Researcher: A phenylalanine on a loop marks this site on xanthine phosphoribosyltransferase from Heliobacterium modesticaldum.

The target is: MQELKDRILAEGEVIGTHILKVDTFLNHQIDPAFILRMGKELADRFAGAGITRVLTVEASGIAVASAVALSLNVPVVFAKKKQASTQSDVYTSQIYSFTRQESVNITVSKKFLPADDVVLIVDDFLAHGEALKGLVDIVRQSGAGLAGAGIVIEKLFQRGGAALRAEGMRIETLAAIERMEPGKIVFA

The starting 67-residue minibinder is: SPEEEQKLKEMRDIIKSSEEKIKKLEDFLKKYPNSKIAKAVKFRLEDTKSALIEQQELLEYEVKKQQ

Predicted complex (target, then binder):
Amino acid sequence: MQELKDRILAEGEVIGTHILKVDTFLNHQIDPAFILRMGKELADRFAGAGITRVLTVEASGIAVASAVALSLNVPVVFAKKKQASTQSDVYTSQIYSFTRQESVNITVSKKFLPADDVVLIVDDFLAHGEALKGLVDIVRQSGAGLAGAGIVIEKLFQRGGAALRAEGMRIETLAAIERMEPGKIVFA
Amino acid sequence: SPEEEQKLKEMRDIIKSSEEKIKKLEDFLKKYPNSKIAKAVKFRLEDTKSALIEQQELLEYEVKKQQ
């Protein structure tokens, strides 16, 4: 999506070679009109997939996921980040954080993810892919269909997307970054 | 502030943990280059090295913000 690439070049802050901050429109301040345009673009790419529910994880992905769900005219559900749970009323998965060297549980109420759903996963960033793997695991536990994932920004050099695509997952990405440094971003 | 100093300490501890993990993974590959899990260990090593760079960049950014 060229508009997103242009916004990243104009307003994004690259810290070193691995951190992109897009706080002006996505990750702190929200530009609602732009979020809605990005949501429509992702929704259009999955048109005809029979999606019945959008799934994301709190917190930063909820705005984009809501915009996608609005365009698809379906509900959005987000996984909560919690301590380990033995409750039988939730699906639980464990996400490893490479940047924190720790594991975090995510949970979704079974009530909001029935087995007859066809799920689209949506998130703002894809880097190592641990959050996305956790959400895929939750969809698998539920028995729901998985249409794929819609991602705003993918950091290709952190290879989470490559690994999941190699396993057969459909991933649509609005801006894919090959490499970056302050003052320079190379898109795929 | 004491909260900012604790945050920096936690970030330094995460970096040290990543450095130790990298060394263990590198030592494994040196000792067992033909192990059937060597390919998976190599992927883990590369991911951990990428995460270490990100952790270091974040620490540098946070230190500069407090100066």
């Amino acid at each position: 999506m060229q508009e997103l690439k242009d916004r990243i070049l104009a307003e994004g802050e690259v810290i070193g070679t691995h951190i992109l901050k897009v706080d002006t429109f996505l990750n702190h301040q929200i530009d609602p009109a732009f979020i809605l345009r990005m949501g429509k673009e992702l929704a259009d790419r999955f048109a005809g997939a029979g999606i019945t529910r959008v799934l994301t994880v709190e917190a930063s992905g909820i705005a984009v996921a809501s915009a996608v769900a609005l365009s698809l005219n379906v509900p959005v559900v987000f996984a909560k980040k919690k301590q380990a749970s033995t409750q039988s009323d939730v699906y639980t998965s464990q996400i490893y954080s490479f940047t924190r060297q720790e594991s975090v549980n995510i949970t979704v109420s079974k009530k909001f993810l029935p087995a007859d759903d066809v799920v689209l996963i949506v998130d703002d960033f894809l880097a190592h892919g641990e959050a996305l793997k956790g959400l895929v695991d939750i969809v698998r536990q539920s028995g729901a269909g998985l249409a794929g994932a819609g991602i705003v920004i993918e950091k290709l050099f952190q290879r989470g997307g490559a690994a999941l695509r190699a396993e057969g997952m459909r991933i649509e990405t609005l801006a894919a970054i090959e490499r970056m440094e302050p003052g320079k971003i190379v898109f795929a | 502030s004491p909260e900012e100093e604790q945050k920096l300490k936690e970030m330094r501890d995460i970096i040290k943990s990543s450095e130790e993990k990298i060394k263990k993974l590198e030592d494994f590959l040196k000792k067992y280059p033909n192990s059937k899990i060597a390919k998976a260990v190599k992927f883990r090593l590369e991911d951990t090295k990428s995460a270490l760079i990100e952790q270091q960049e974040l620490l540098e950014y946070e230190v500069k913000k407090q100066q």

Modeller: Every structure and outcome here is a prediction, with no measurement behind it. Each step is compared with the incumbent, the best design so far.

Researcher: The first step makes S18Y in binder helix 1 and E54A, Q55L and E57G in helix 2. S18 touches target Q101; E54, Q55 and E57 hydrogen-bond to target Q158, F98/T99 and T17/H18 respectively. True or false: this variant outperforms the start.

Modeller: False, it is predicted to underperform. No reliable pose emerges. Removing three hydrogen-bonding side chains may explain that, though no single substitution can be blamed.

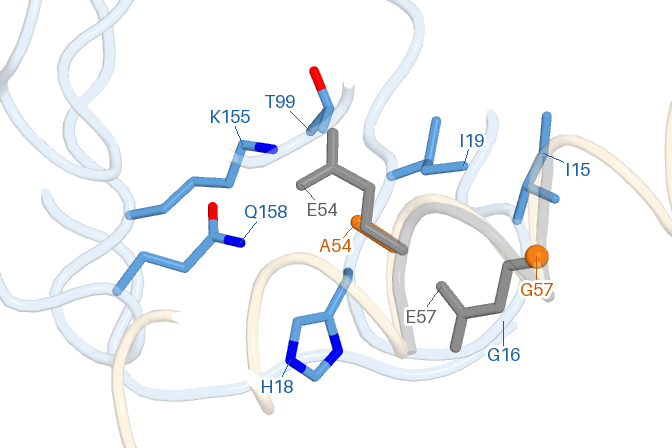
E54A and E57G are overlaid on the earlier pose near target H18, I19 and Q158, with old side chains gray, new ones orange and target residues blue. Dashes in these pictures mark polar contacts in a single prediction; the text goes by what most predictions agree on, which may be fewer bonds.

Researcher: Binder R44 rests on target F98, and E54 against target H18, I19 and T99. Does R44L with E54D weaken the hold?

Modeller: Yes, the predicted hold is reduced. The placement is uncertain, but the shorter side chains may fall short of their partners.

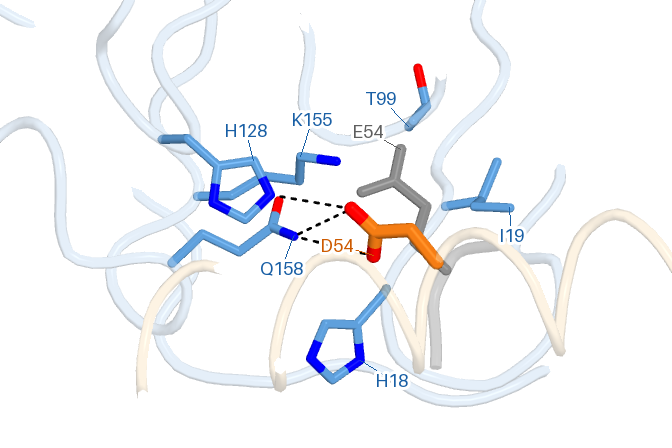
E54D is shown near target H18, T99 and Q158.

Researcher: Binder A51 touches target F98, and Q55 bonds to that loop's backbone. Evaluate A51M with Q55F.

Modeller: It probably matches the incumbent, which stays. M51 meets target F98 and H128, while F55 lies against target F98 and T99. Added packing may offset the lost hydrogen bonds.

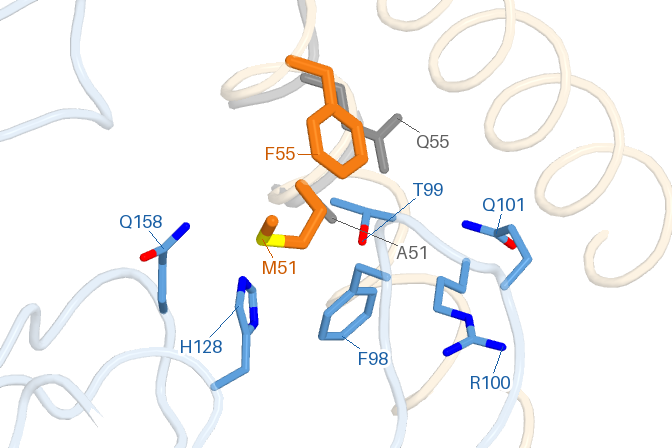
A51M and Q55F are shown near target F98, T99 and H128.

Researcher: Binder S50 hydrogen-bonds to target H18 and Q158, while E46, T48 and L58 graze target R159, F98/Q101 and I19 respectively. What is the effect of E46D, T48I, S50P and L58A?

Modeller: Negative, by prediction. There is no dependable pose to inspect. Proline could disrupt helix 2 and cannot make serine's bonds, but it comes with three other substitutions.

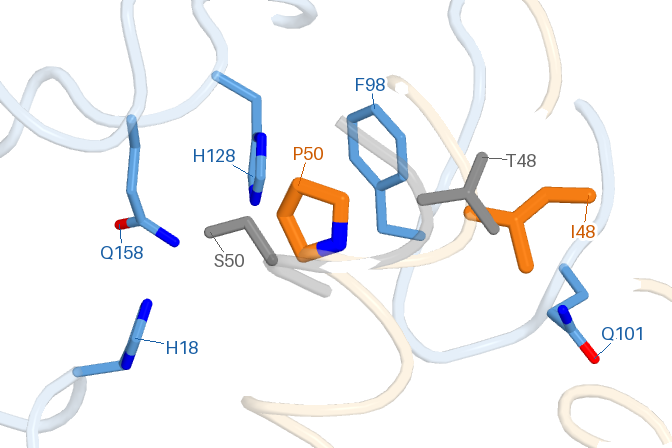
S50P and T48I are shown near target H18, F98 and Q158.

Researcher: E54Y alone replaces the binder glutamate bonded to target Q158. Keep it or drop it?

Modeller: Either way; predicted binding doesn't shift, so E54 stays. Tyrosine loses the bond but still covers target H18, I19 and T99, suggesting that the bond is dispensable when a large side chain fills this space.

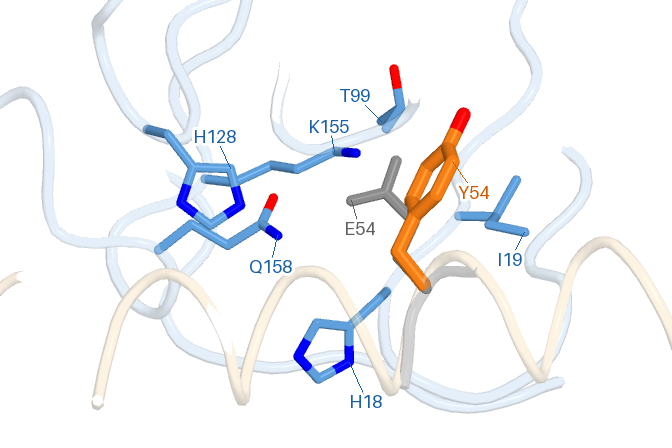
E54Y is shown near target H18, I19 and T99.

Researcher: Binder I53 leans on target H18. Suppose I53Q were present. Would the binder be poorer?

Modeller: Yes, it is expected to be poorer, and it has no convincing placement. The histidine ring may prefer a branched, nonpolar neighbour to a flexible amide.

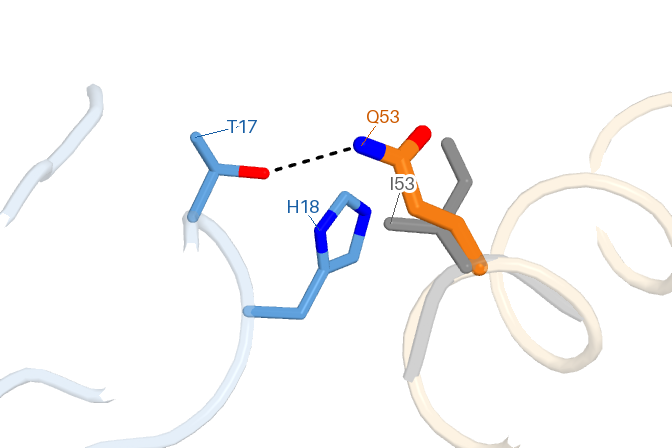
I53Q is shown near target T17 and H18.

Researcher: Binder D47 touches target F98 and forms a salt bridge with target R159. True or false: D47Y outperforms the incumbent.

Modeller: False, it is predicted to underperform. Its contacts are unresolved, but a bulky, neutral ring cannot preserve the salt bridge, which is a likely cost.

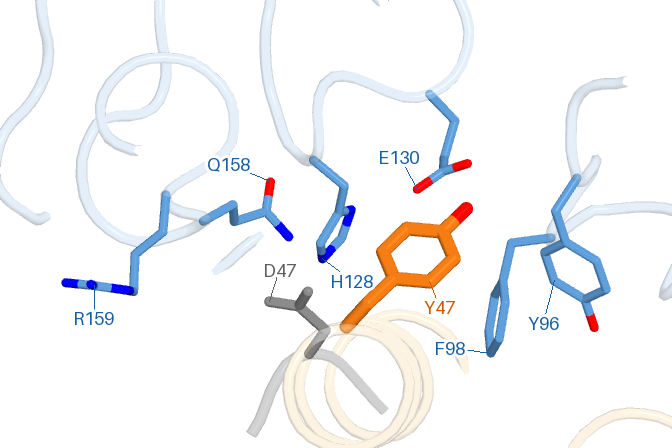
D47Y is shown near target F98 and R159.

Researcher: Binder I14, R44 and Y61 touch target R100, F98 and I15 respectively, and E57 bonds to target T17 and H18. Do I14L, R44Q, E57F and Y61H together reduce the hold?

Modeller: Yes, the computed hold is weaker, with no trustworthy pose. Phenylalanine cannot make the hydrogen bonds at binder position 57, although the other substitutions may also matter.

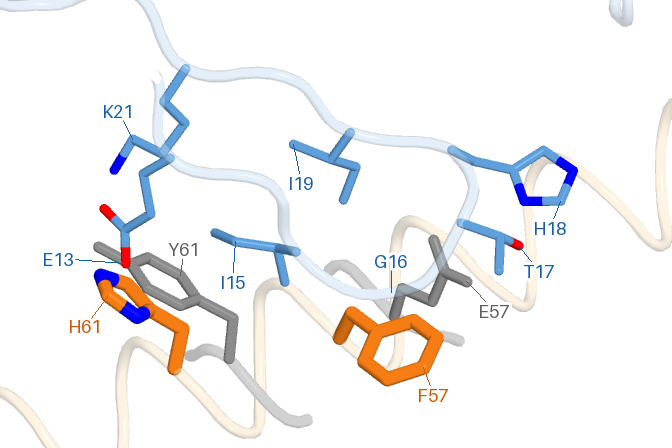
E57F and Y61H are shown near target I15, T17 and H18.

Researcher: Binder F43 lies against target R159, and E57 against target G16 and T17. Evaluate F43D with E57Q.

Modeller: It probably outperforms the incumbent, and both substitutions carry forward. D43 has no persistent target contact, while Q57 retains the bonds to target T17 and the T17/H18 backbone. A neutral amide may be easier to bury there than a charge, but its contribution isn't isolated.

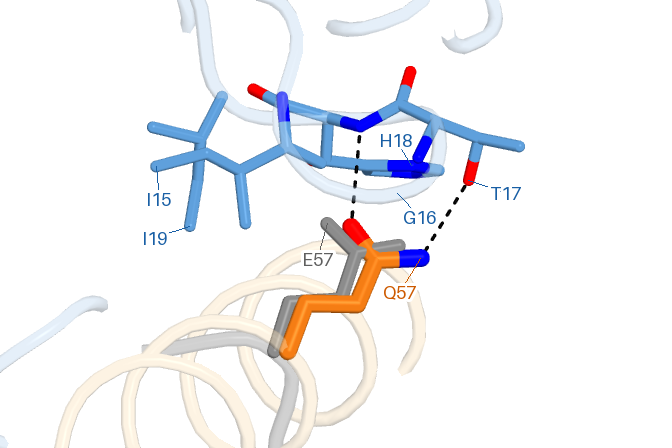
E57Q is shown near target G16, T17 and H18.

Researcher: Q57K replaces that new glutamine, bonded to target T17 and H18. Its effect?

Modeller: Negative, and the predicted loss is large. No credible pose remains. Lysine's side chain cannot accept hydrogen bonds as glutamate and glutamine can, which may be what this loop requires.

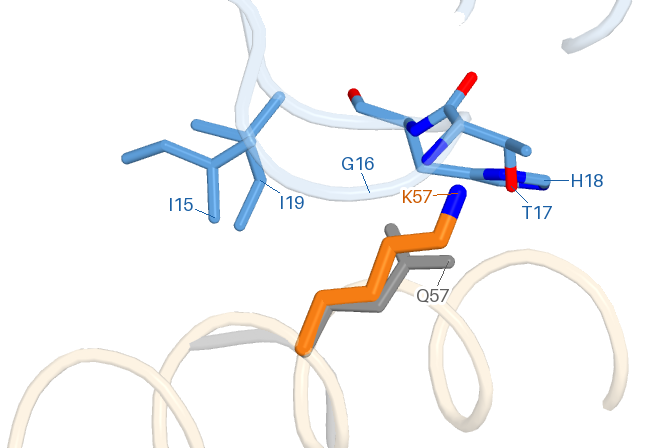
Q57K is overlaid on the earlier pose near target G16, T17 and H18.

Researcher: Binder S50 bonds to target H18 and Q158. Would you keep S50D or drop it?

Modeller: Keep it; predicted binding improves, making this the incumbent. D50 retains both partners and adds a hydrogen bond to target H128, which binder D47 now touches too. The carboxylate's two oxygens probably link more partners than one hydroxyl can.

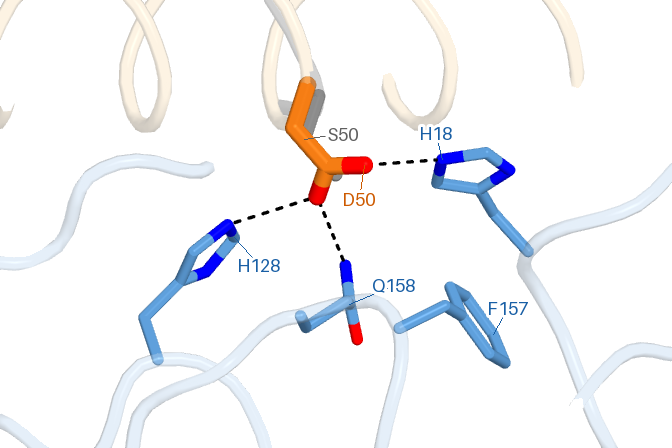
S50D is shown near target H18, H128 and Q158.

Researcher: Binder T48 brushes target F98 and Q101, and Q57 bonds to target T17 and H18. Suppose T48S and Q57E were present. Would binding be poorer?

Modeller: Yes, poorer as modelled. S48 still grazes target F98, E57 keeps the hydrogen bonds, and binder S18 gains one to target Q101. The contacts don't explain the loss, though it fits a preference for neutral glutamine at 57.

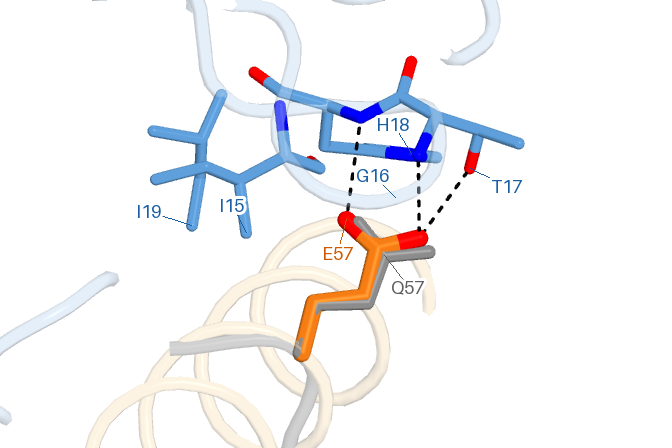
Q57E is shown near target G16, T17 and H18.

Researcher: Binder A51 sits on target F98, and Q55 bonds to the target backbone at F98 and T99. True or false: A51P with Q55K outperforms the incumbent.

Modeller: False, it is predicted to underperform by a wide margin. P51 touches target F98 and H128, but K55 keeps only the backbone bond to F98, and binder D47 loses target H128. Proline may strain the helix, and lysine may be unwelcome near target R100.

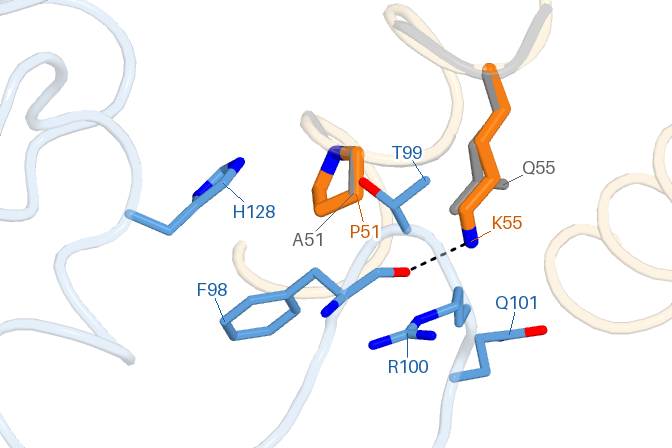
A51P and Q55K are shown near target F98, T99 and R100.

Researcher: Binder T48 only skims target F98 and Q101. Does T48V reduce the hold?

Modeller: No, the predicted hold is about the same, so T48 stays. V48 packs against target F98 and binder S18 bonds to target Q101, but binder Q55 loses its bond to target T99. These changes may cancel.

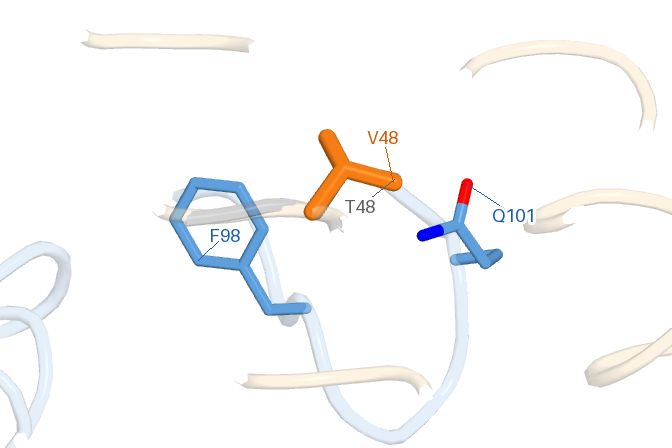
T48V is shown near target F98 and Q101.

Researcher: Binder Q56, in helix 2, has no lasting target contact. Evaluate Q56K.

Modeller: It probably matches the incumbent and isn't carried forward. Lysine doesn't engage the target either, which presumably explains the tie.

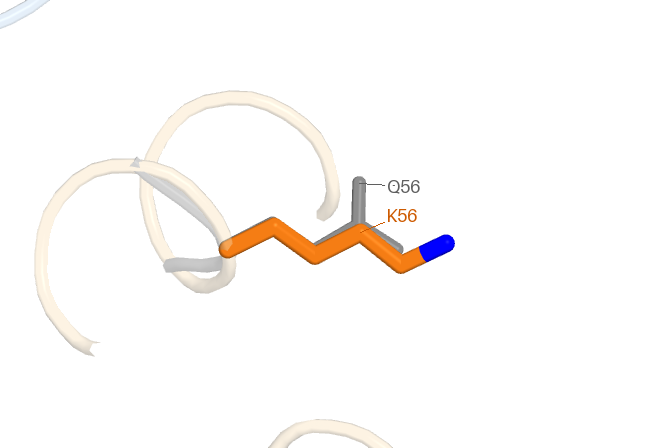
Q56K is shown with no target residue close enough to draw.

Researcher: In binder helix 1, R12 has no stable target partner and K21 now bonds to target Y96. In helix 2, R44 now only grazes target F98, and E54 bonds to target Q158. What is the effect of R12K, K21T, R44W and E54Y?

Modeller: Positive, by prediction, so all four are kept. W44 packs against target Y96 and F98, and Y54 against target H18, I19 and T99. T21 just brushes target Q101, and K12 remains unengaged. Binder D43 gains a salt bridge to target R159, which binder E46 also contacts. Tryptophan's broad ring is a plausible contributor, especially as E54Y alone ties in an earlier design, but the credit cannot be divided.

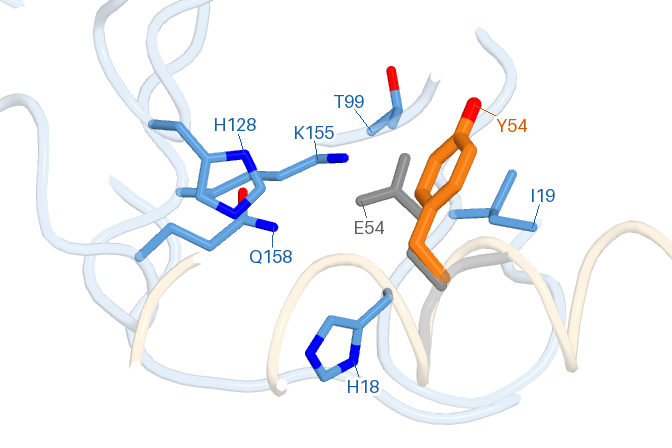
E54Y is shown near target H18, I19, T99 and Q158.

Researcher: Which design is best overall?

Modeller: This last incumbent, which has a confidently modelled interface and is predicted to bind far better than the start. It carries R12K, K21T, F43D, R44W, S50D, E54Y and E57Q.

Its sequence is: SPEEEQKLKEMKDIIKSSEETIKKLEDFLKKYPNSKIAKAVKDWLEDTKDALIYQQQLLEYEVKKQQ

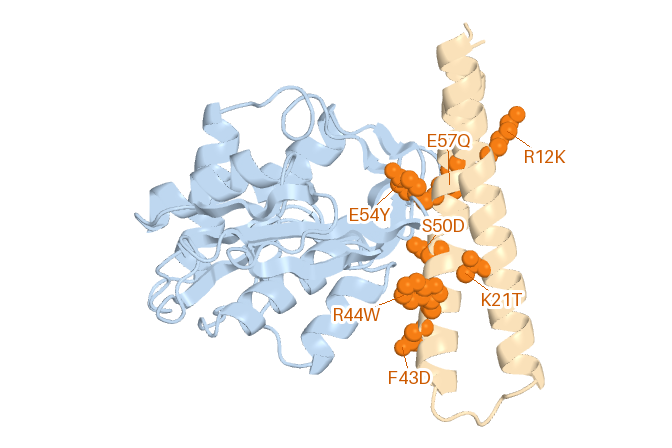
The final complex shows the target in pale blue and the binder in pale orange, with side chains that differ from the start as orange spheres.

Researcher: What does this target want from a binder?

Modeller: The predictions favor an interface carried by helix 2, with helix 1 resting against target R100 and Q101. They favor aspartate at binder position 50, linking target H18, H128 and Q158, and at 47, facing target R159, perhaps helped by another at 43. Position 57 appears to need a hydrogen-bond acceptor for target T17 and H18, probably best supplied by glutamine.

For packing, they favor nonpolar isoleucine at binder position 53, either glutamate or tyrosine at 54, and possibly tryptophan at 44 against target Y96 and F98. Binder A51 and Q55 fit the target's F98 loop, though methionine and phenylalanine together do about as well. Valine at 48 and lysine at 56 make little difference.

They disfavor lysine at 57, tyrosine at 47 and glutamine at 53. Prolines within helix 2 and short side chains at 54 also look worth avoiding, although that evidence comes only from combined substitutions.